The target is bacterial ribonuclease H, an enzyme that cuts the RNA strand of RNA–DNA hybrids. The site spans its residues Ser11 to Pro16, Glu38 to Arg45 and Ala94 to Asp97, along with Gln133, Arg137 and Ile140 near the C-terminus.

Target sequence: MMNIDIYTDGSCIGNPGPGGWAAIINVDGVEYEISGNEPDTTNNRMEMMAMIEALNWLKDRLDRLDNFNNAKITIYSDSNLIVKTLTDGWKRKANLDLWEKIDKVRGFANIRWVWVKAHANNKTNNRVDELAQKEARRLI

The binder is an antibody Fv, with a heavy chain (HC) and a light chain (LC) each numbered sequentially. Residues without a chain label belong to the target.

Starting design: VH: QVQLVQSGAEVKKPGASVKVSCKASGYTFTKYFLHWVRQAPGQGLEWMGRIYTGGDDTKYAPRLQDRVTMTRDTSTSTVYMELSSLRSEDTAVYYCARTPRGGLKYWGQGTTVTVSS VL: DVVMTQSPLSLPVTLGQPASISCKSSQSLLKSVGFTLLNWFQQRPGQSPRRLIYWNSNRASGVPDRFSGSGSGTDFTLKISRVEAEDVGVYYCMQNLVEPYTFGQGTRLEIK

Co-folded model of the target and the binder:
Amino acid sequence: MMNIDIYTDGSCIGNPGPGGWAAIINVDGVEYEISGNEPDTTNNRMEMMAMIEALNWLKDRLDRLDNFNNAKITIYSDSNLIVKTLTDGWKRKANLDLWEKIDKVRGFANIRWVWVKAHANNKTNNRVDELAQKEARRLI
Amino acid sequence: QVQLVQSGAEVKKPGASVKVSCKASGYTFTKYFLHWVRQAPGQGLEWMGRIYTGGDDTKYAPRLQDRVTMTRDTSTSTVYMELSSLRSEDTAVYYCARTPRGGLKYWGQGTTVTVSS
Amino acid sequence: DVVMTQSPLSLPVTLGQPASISCKSSQSLLKSVGFTLLNWFQQRPGQSPRRLIYWNSNRASGVPDRFSGSGSGTDFTLKISRVEAEDVGVYYCMQNLVEPYTFGQGTRLEIK
């Protein structure tokens, strides 16, 4: 059984302001890092972009992943709002354009969404947070 | 060169609405928020809200949220601010502004709105 | 809302002399090391505001080096090392850490 663990995070300098997103994608122990930035954005939009980009990354590679149909895909995020909206159906008040993209891209697989506590003992979540902050600072 | 060019002065009666435009040029319109700030005569500056032009992210100052609406038209690179149920205290110069790094670097020329009976 | 308090509100200055304007916030404006979200604006008579300083101490492009910003946490200062006639106007501090963005009341700089 293939295990795919994805850690996502977003960061901004100002709100709105320069921002960055990052994801660390672990496919059966092999790590991949992706990241990007936006000149004027929000923390929530960067968190959502990280998820969208990570899932697009994975979707684009389906034919190269052995045993993907049996894969267990888990996405870890420190955003309570985003995780609860996906798991518990919380009201979508803003960023409807990005919610539409998430709904479209997540349809290719069954995904488990897990909340993790920000700035805690999870080393991978701390690494993805650092990557997102680094991306935001590149715009300075 | 970034430019923000606003619509002309308006005179309105109490209870009416006003719609001020802000046409942007010199940058990628859909990559930045546009903010609205107003200044009553002889007074300081009040932030009214902001709209992201490349997506669905609009937020209003709580004091104005029931009366203000911001929209955009990407085909003309223009943002609109509409203020309804006008009162005499809404008499002000209305500015649009855009942030690069830090806050509100680029400002429009201002639009005077006068509310009088 | 974060309250921004400026002093003095009126500042008469002799040409060529220094000027100093204080701004205090009701909460810290520190986002992270090197990023304190405090801005200074100049508004000349009849004109739109012009940004002078962002992130507390960064001078905006085209702003003369006689303008400088300093401070930390909740206490900030704008300094003009030698006031020129073109510096007449109203100066505002603004925070953009928390929405709604909030401005100080303004400091009117005049040549005496």

All structures and binding effects described here are computed, not measured. Each mutant is made from the best design so far, the incumbent, and compared with it.

What happens with HC D56L and LC F35E together? HC Asp56 lies against Asn95, Leu96 and Asp97 and hydrogen-bonds along that stretch, despite sharing Asp97's charge. LC Phe35 rests on Ile13, Arg137 and Ile140. Predicted affinity falls sharply, and the starting design stays. The mutant cannot be placed reliably on the target. A carboxylate between isoleucines is plausibly costly, but neither swap is tested alone.

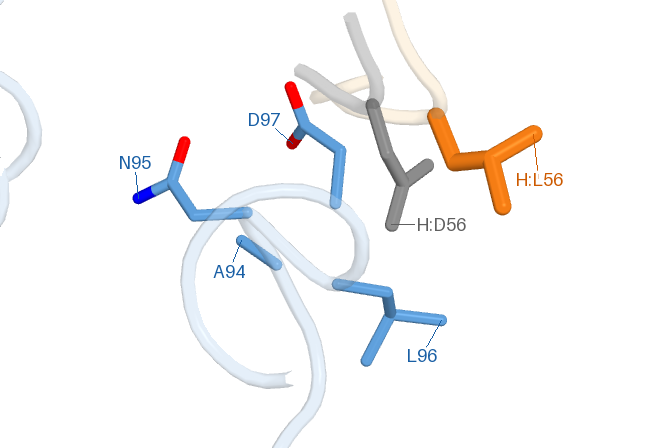
HC D56L beside Ala94 to Asp97, with the old side chain in gray, the new one in orange and target residues in blue. Throughout, dashed lines are the polar contacts of just the one model drawn; a bond that most other predictions lack is treated as absent in the text.

How does HC D57Q fare, given that HC Asp57 leans against Arg45? It scores far below the incumbent and yields no dependable model of the complex. Glutamine is longer and uncharged, so a short acid may be what suits the surroundings of this positive arginine.

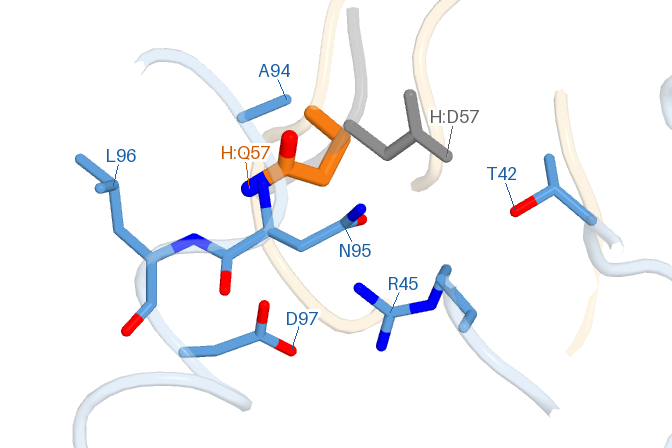
HC D57Q with Thr42, Arg45 and Ala94 to Asp97.

What does adding a hydroxyl through HC F33Y do? HC Phe33 contacts Pro16, Asp40, Thr41 and Thr42, and its backbone hydrogen-bonds to Asp40. Predicted affinity rises, and this mutant becomes the incumbent. Tyrosine keeps all of those contacts except the one with Thr42. A more polar ring tip may suit the neighborhood, but no new bond from it explains the gain.

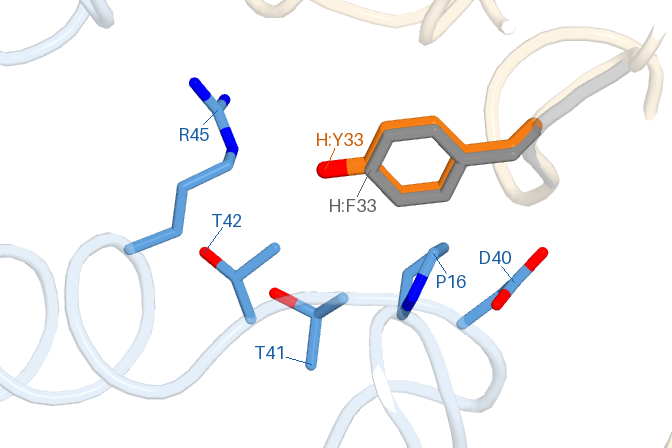
HC F33Y among Pro16, Asp40, Thr41, Thr42 and Arg45.

HC Thr99 hydrogen-bonds to Asp40, so what follows from HC T99D? The mutant scores far below the incumbent. The new aspartate only grazes Pro16 and Asp40, the hydrogen bond is gone, and HC Asp56 no longer nestles against Asn95. The likely trouble is that a hydroxyl donor has given way to an acid facing another acid.

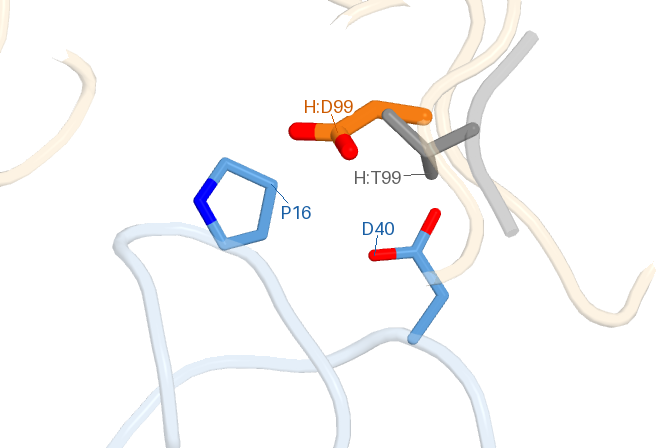
HC T99D next to Pro16 and Asp40.

Where does HC Y32K/D56R land? HC Tyr32 covers Pro39 and Asp40, while HC Asp56 holds Asn95 to Asp97, so each swap brings a positive charge near a target acid. Predicted affinity falls steeply, and no trustworthy binding arrangement emerges. Opposite charges apparently cannot make up for disturbed packing or hydrogen bonds, though either swap could be responsible.

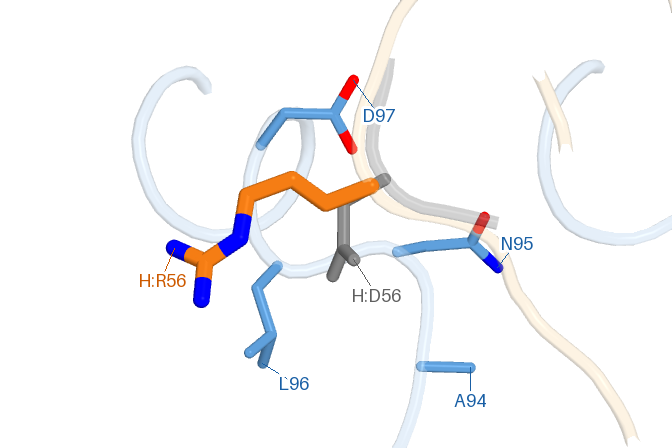
HC D56R alongside Ala94, Asn95, Leu96 and Asp97.

What comes of HC G55K, where the glycine just brushes Arg45 and Asp97? This mutant ends up far below the incumbent, with its position on the target uncertain. The loop may need glycine's backbone freedom, or a lysine may crowd and repel Arg45.

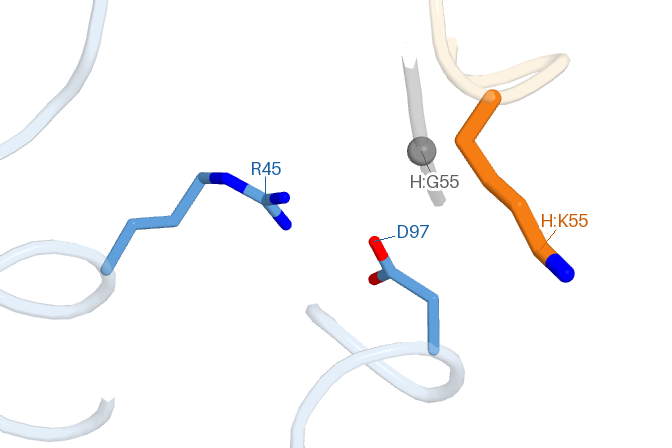
HC G55K with Arg45 and Asp97.

How does LC S32Y/A60D compare? LC Ser32 has only a glancing contact with Arg137, and LC Ala60 has no lasting contact at all. The mutant scores above the incumbent, and both swaps are carried forward. LC Tyr32 hydrogen-bonds to Ser11 and lies on Ile13 and Gln133. LC Leu37 now meets Ile13 too, and LC Asn96 forms a backbone-to-backbone hydrogen bond with Asn15, although HC Asp56 loses its packing with Asn95. LC Asp60 stays clear of the target, making tyrosine the likelier contributor, but this pair cannot establish that.

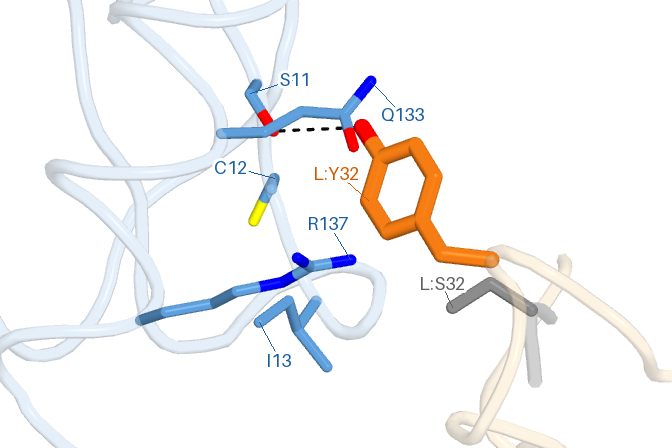
LC S32Y near Ser11, Cys12, Ile13, Gln133 and Arg137.

What is the effect of HC G54H with LC Y32R? HC Gly54 skims Asp97, and LC Tyr32 engages Ser11, Ile13 and Gln133. Predicted affinity falls, so neither swap is kept. LC Arg32 retains the Ser11 bond and the Gln133 contact but leaves Ile13, and the bond between LC Asn96 and Asn15 disappears. HC His54 finds no steady partner. Losing the ring against Ile13 is a reasonable explanation, though the histidine may share the blame.

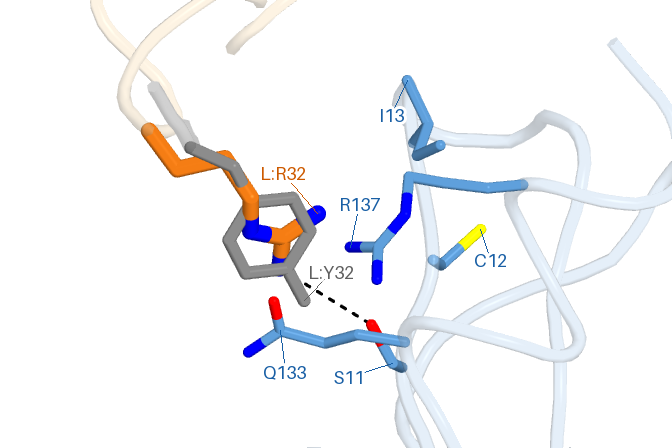
LC Y32R with Ser11 to Ile13, Gln133 and Arg137.

What if HC Y33F and LC Y32S restore the starting residues? HC Tyr33 sits against Pro16, Asp40 and Thr41, while LC Tyr32 spans Ser11, Ile13 and Gln133. The result scores below the incumbent. HC Phe33 regains Thr42, but LC Ser32 makes no stable contact, LC Leu37 leaves Ile13, and HC Asp57 loses a contact with Asn95. The emptier patch around Ile13 probably matters, and the earlier single swap at HC position 33 suggests a cost there too.

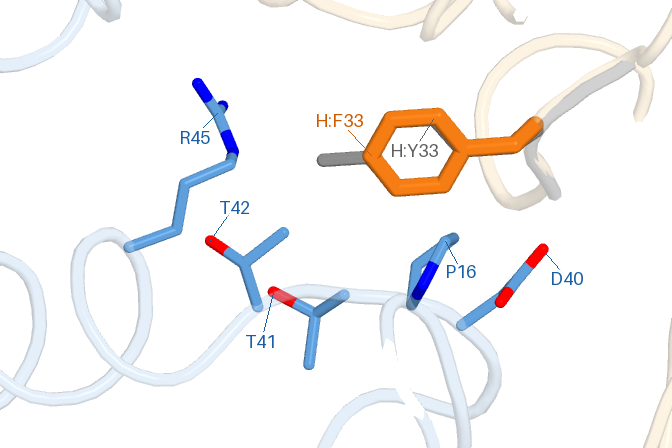
HC Y33F amid Pro16, Asp40 to Thr42 and Arg45.

How does the design respond to HC Y33K plus LC V98H? The HC Tyr33 ring lies over Pro16, Asp40 and Thr41, and LC Val98 lightly brushes Asn15. There is a large fall in predicted affinity, and the complex cannot be modelled with confidence. Lysine might fit poorly against proline or be repelled by nearby Arg45, but its effect cannot be separated from the histidine's.

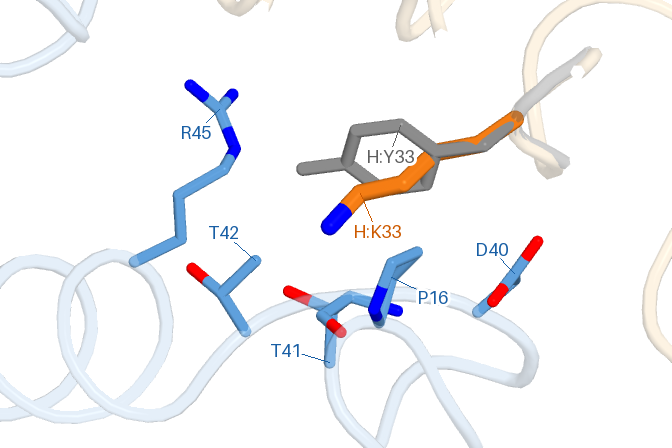
HC Y33K, laid onto the earlier design's pose, with Pro16, Asp40 to Thr42 and Arg45.

Which way does LC V33R move things, when the valine hardly reaches Arg137? Predicted affinity is about unchanged, and the incumbent stays. LC Arg33 hydrogen-bonds to Arg137 through its own backbone. The new side chain gains no partner, which may be why its size and charge count for little.

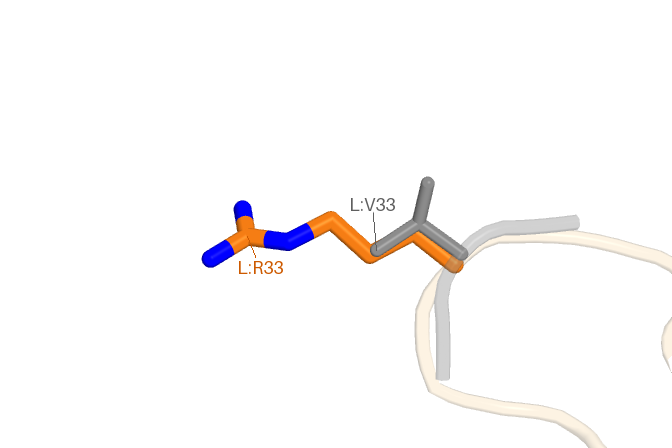
LC V33R, with no target residue close enough to be drawn.

What does HC Y33V do in place of the ring that touches Pro16, Asp40 and Thr41? It scores about level with the incumbent and is not adopted. Valine keeps Pro16, Asp40 and the backbone hydrogen bond but gives up Thr41, while HC Arg50 and LC Glu99 close in on Pro16. HC Asp56 loses a bond to Leu96 but escapes the like charge of Asp97, and HC Arg101 leaves Ile140. These shifts may cancel out, and an aromatic ring is apparently not essential here.

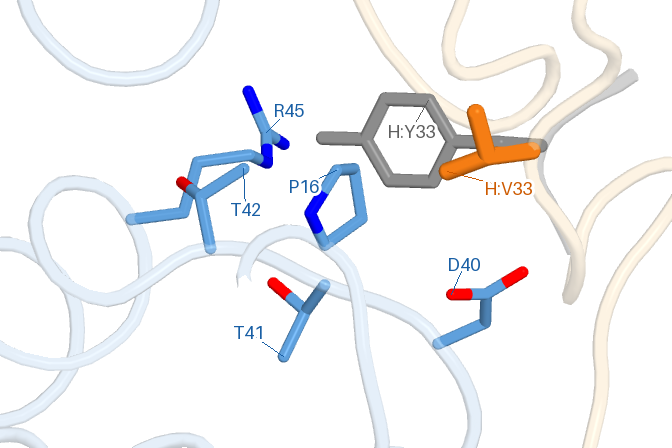
HC Y33V beside Pro16, Asp40, Thr41, Thr42 and Arg45.

HC Tyr52 rests against Arg45, so how does HC Y52Q do? Predicted affinity holds roughly steady, and tyrosine is retained. Glutamine still lies along Arg45 and adds a hydrogen bond to it. Elsewhere, HC Lys31 loses its salt bridge with Glu38, and HC Asp56 trades a bond to the Leu96 backbone for one to that of Asp97. Arg45 seems to accept either a ring or an amide as its neighbor.

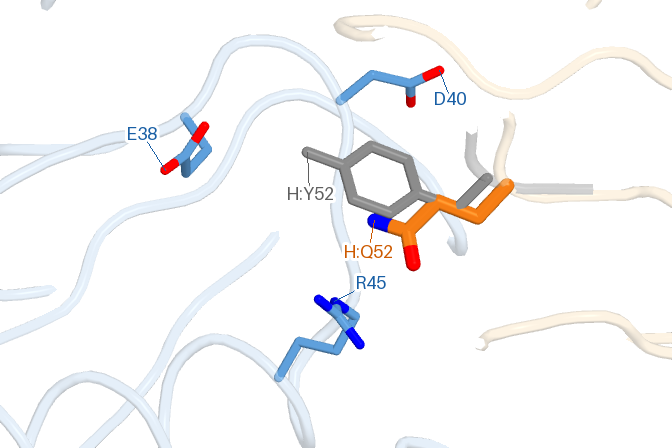
HC Y52Q with Glu38, Asp40 and Arg45.

What about LC P100H, at a proline with no persistent target contact? The mutant scores above the incumbent and replaces it. Histidine has no persistent contact either, while LC Glu99 stops touching Asn15 and LC Tyr101 loses its hydrogen bond to the Asn15 backbone. The contacts do not explain the gain. Removing proline's constraint may let the third LC binding loop settle more comfortably.

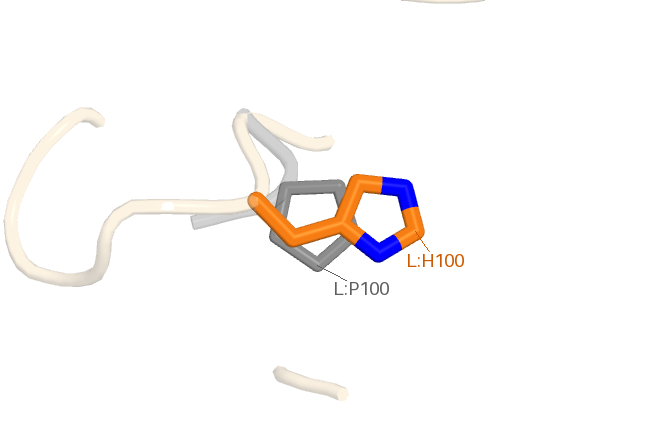
LC P100H, with no target residue near enough to appear.

How does HC Y33F/T99K turn out? HC Tyr33 contacts Pro16, Asp40 and Thr41, and HC Thr99 hydrogen-bonds to Asp40. Predicted affinity falls a long way. This happens even though HC Lys99 forms a salt bridge with Asp40 and bonds to the Pro16 backbone, HC Phe33 adds Thr42, and LC Glu99 returns to Asn15. Those contacts do not account for the loss. Phenylalanine alone made a smaller difference earlier, so the cost of enclosing a long, charged lysine is a plausible but untested cause.

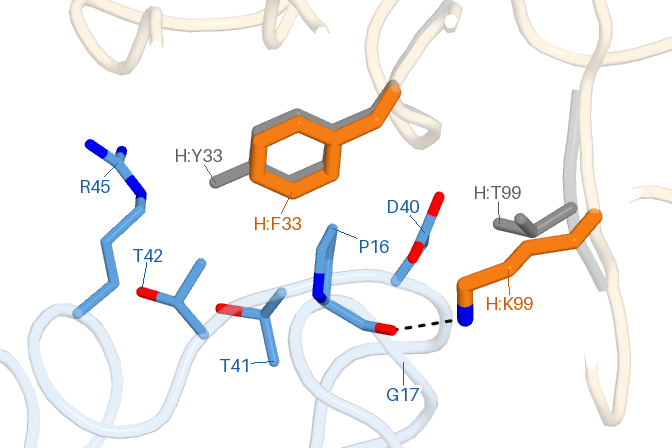
HC Y33F/T99K with Pro16, Gly17, Asp40 to Thr42 and Arg45.

What results from HC D56V? The aspartate hydrogen-bonds along Asn95 to Asp97 and presses against Leu96 and Asp97. The mutant roughly ties with the incumbent, which stays. Valine preserves the packing, and its backbone bonds to Asn95, Leu96 and Asp97. This grip therefore seems to rely mostly on the main chain, and loss of the acid alone is unlikely to explain the earlier leucine and arginine double mutants.

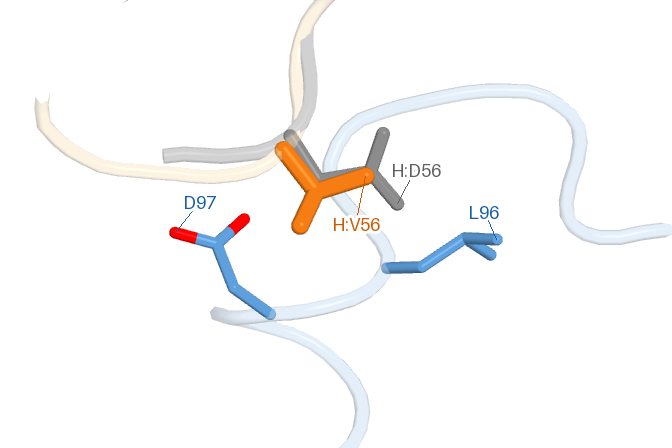
HC D56V next to Leu96 and Asp97.

What does LC Y32S do by itself, replacing the tyrosine that meets Ser11, Ile13 and Gln133? It scores below the incumbent and is set aside. Serine holds no steady contact, although HC Tyr33 picks up Thr42. Because LC Asp60 remains in place, this comparison isolates the value of LC Tyr32, probably its ability to cover Ile13 while reaching Ser11.

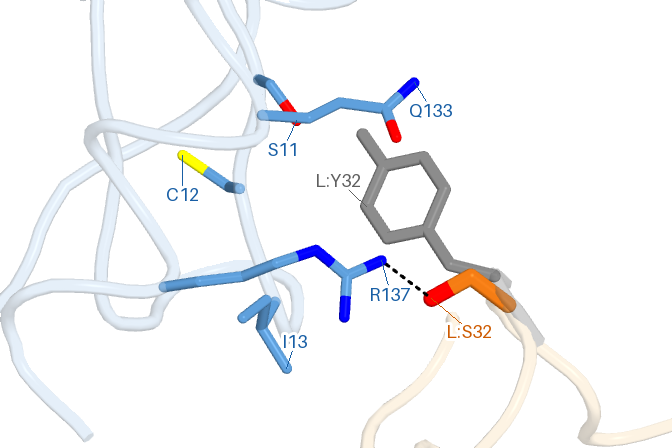
LC Y32S near Ser11, Cys12, Ile13, Gln133 and Arg137.

The best design overall carries HC F33Y and LC S32Y/A60D/P100H. It scores far above the start, and its interface is predicted with confidence.

Final design: VH: QVQLVQSGAEVKKPGASVKVSCKASGYTFTKYYLHWVRQAPGQGLEWMGRIYTGGDDTKYAPRLQDRVTMTRDTSTSTVYMELSSLRSEDTAVYYCARTPRGGLKYWGQGTTVTVSS VL: DVVMTQSPLSLPVTLGQPASISCKSSQSLLKYVGFTLLNWFQQRPGQSPRRLIYWNSNRDSGVPDRFSGSGSGTDFTLKISRVEAEDVGVYYCMQNLVEHYTFGQGTRLEIK

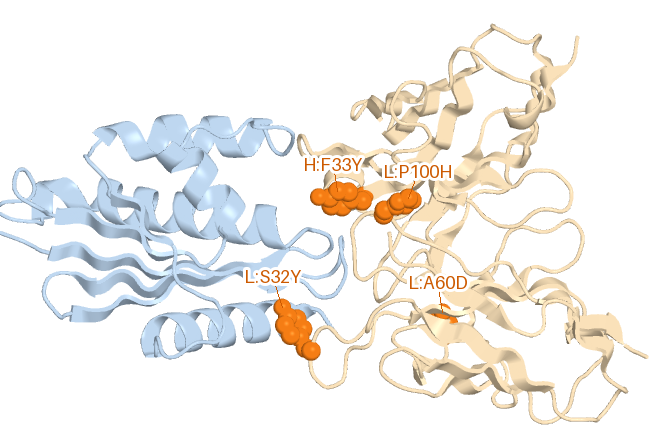
The whole final complex, with the target in pale blue, the binder in pale orange and side chains that differ from the start as orange spheres.

The predictions favor a binder that covers the target's Ile13 and Ile140 with aromatic and other nonpolar side chains, here LC Phe35, LC Leu37 and LC Trp55, joined by LC Tyr32 with its hydrogen bond to Ser11. Around Pro16 and Asp40, they favor a small, neutral donor such as threonine at HC position 99, and tyrosine over phenylalanine at HC position 33, where valine does about as well as tyrosine. HC Lys31, HC Tyr32 and HC His35 complete that patch. Near Arg45, they prefer HC Gly55 and HC Asp57 and accept tyrosine or glutamine at HC position 52. Either aspartate or valine can present the backbone of HC position 56 to Asn95 through Asp97. Histidine is preferred to proline at LC position 100, in the loop that meets Asn15 and Pro16, apparently for indirect reasons.

The swaps to avoid, on these predictions, are a charge at HC position 99, lysine at HC position 55, glutamine at HC position 57 and serine at LC position 32. An acid at LC position 35 and lysine at HC position 32 or 33 are suspect, though seen only in double mutants. Across this site, a close fit appears to be a better guide to predicted affinity than adding an opposite charge.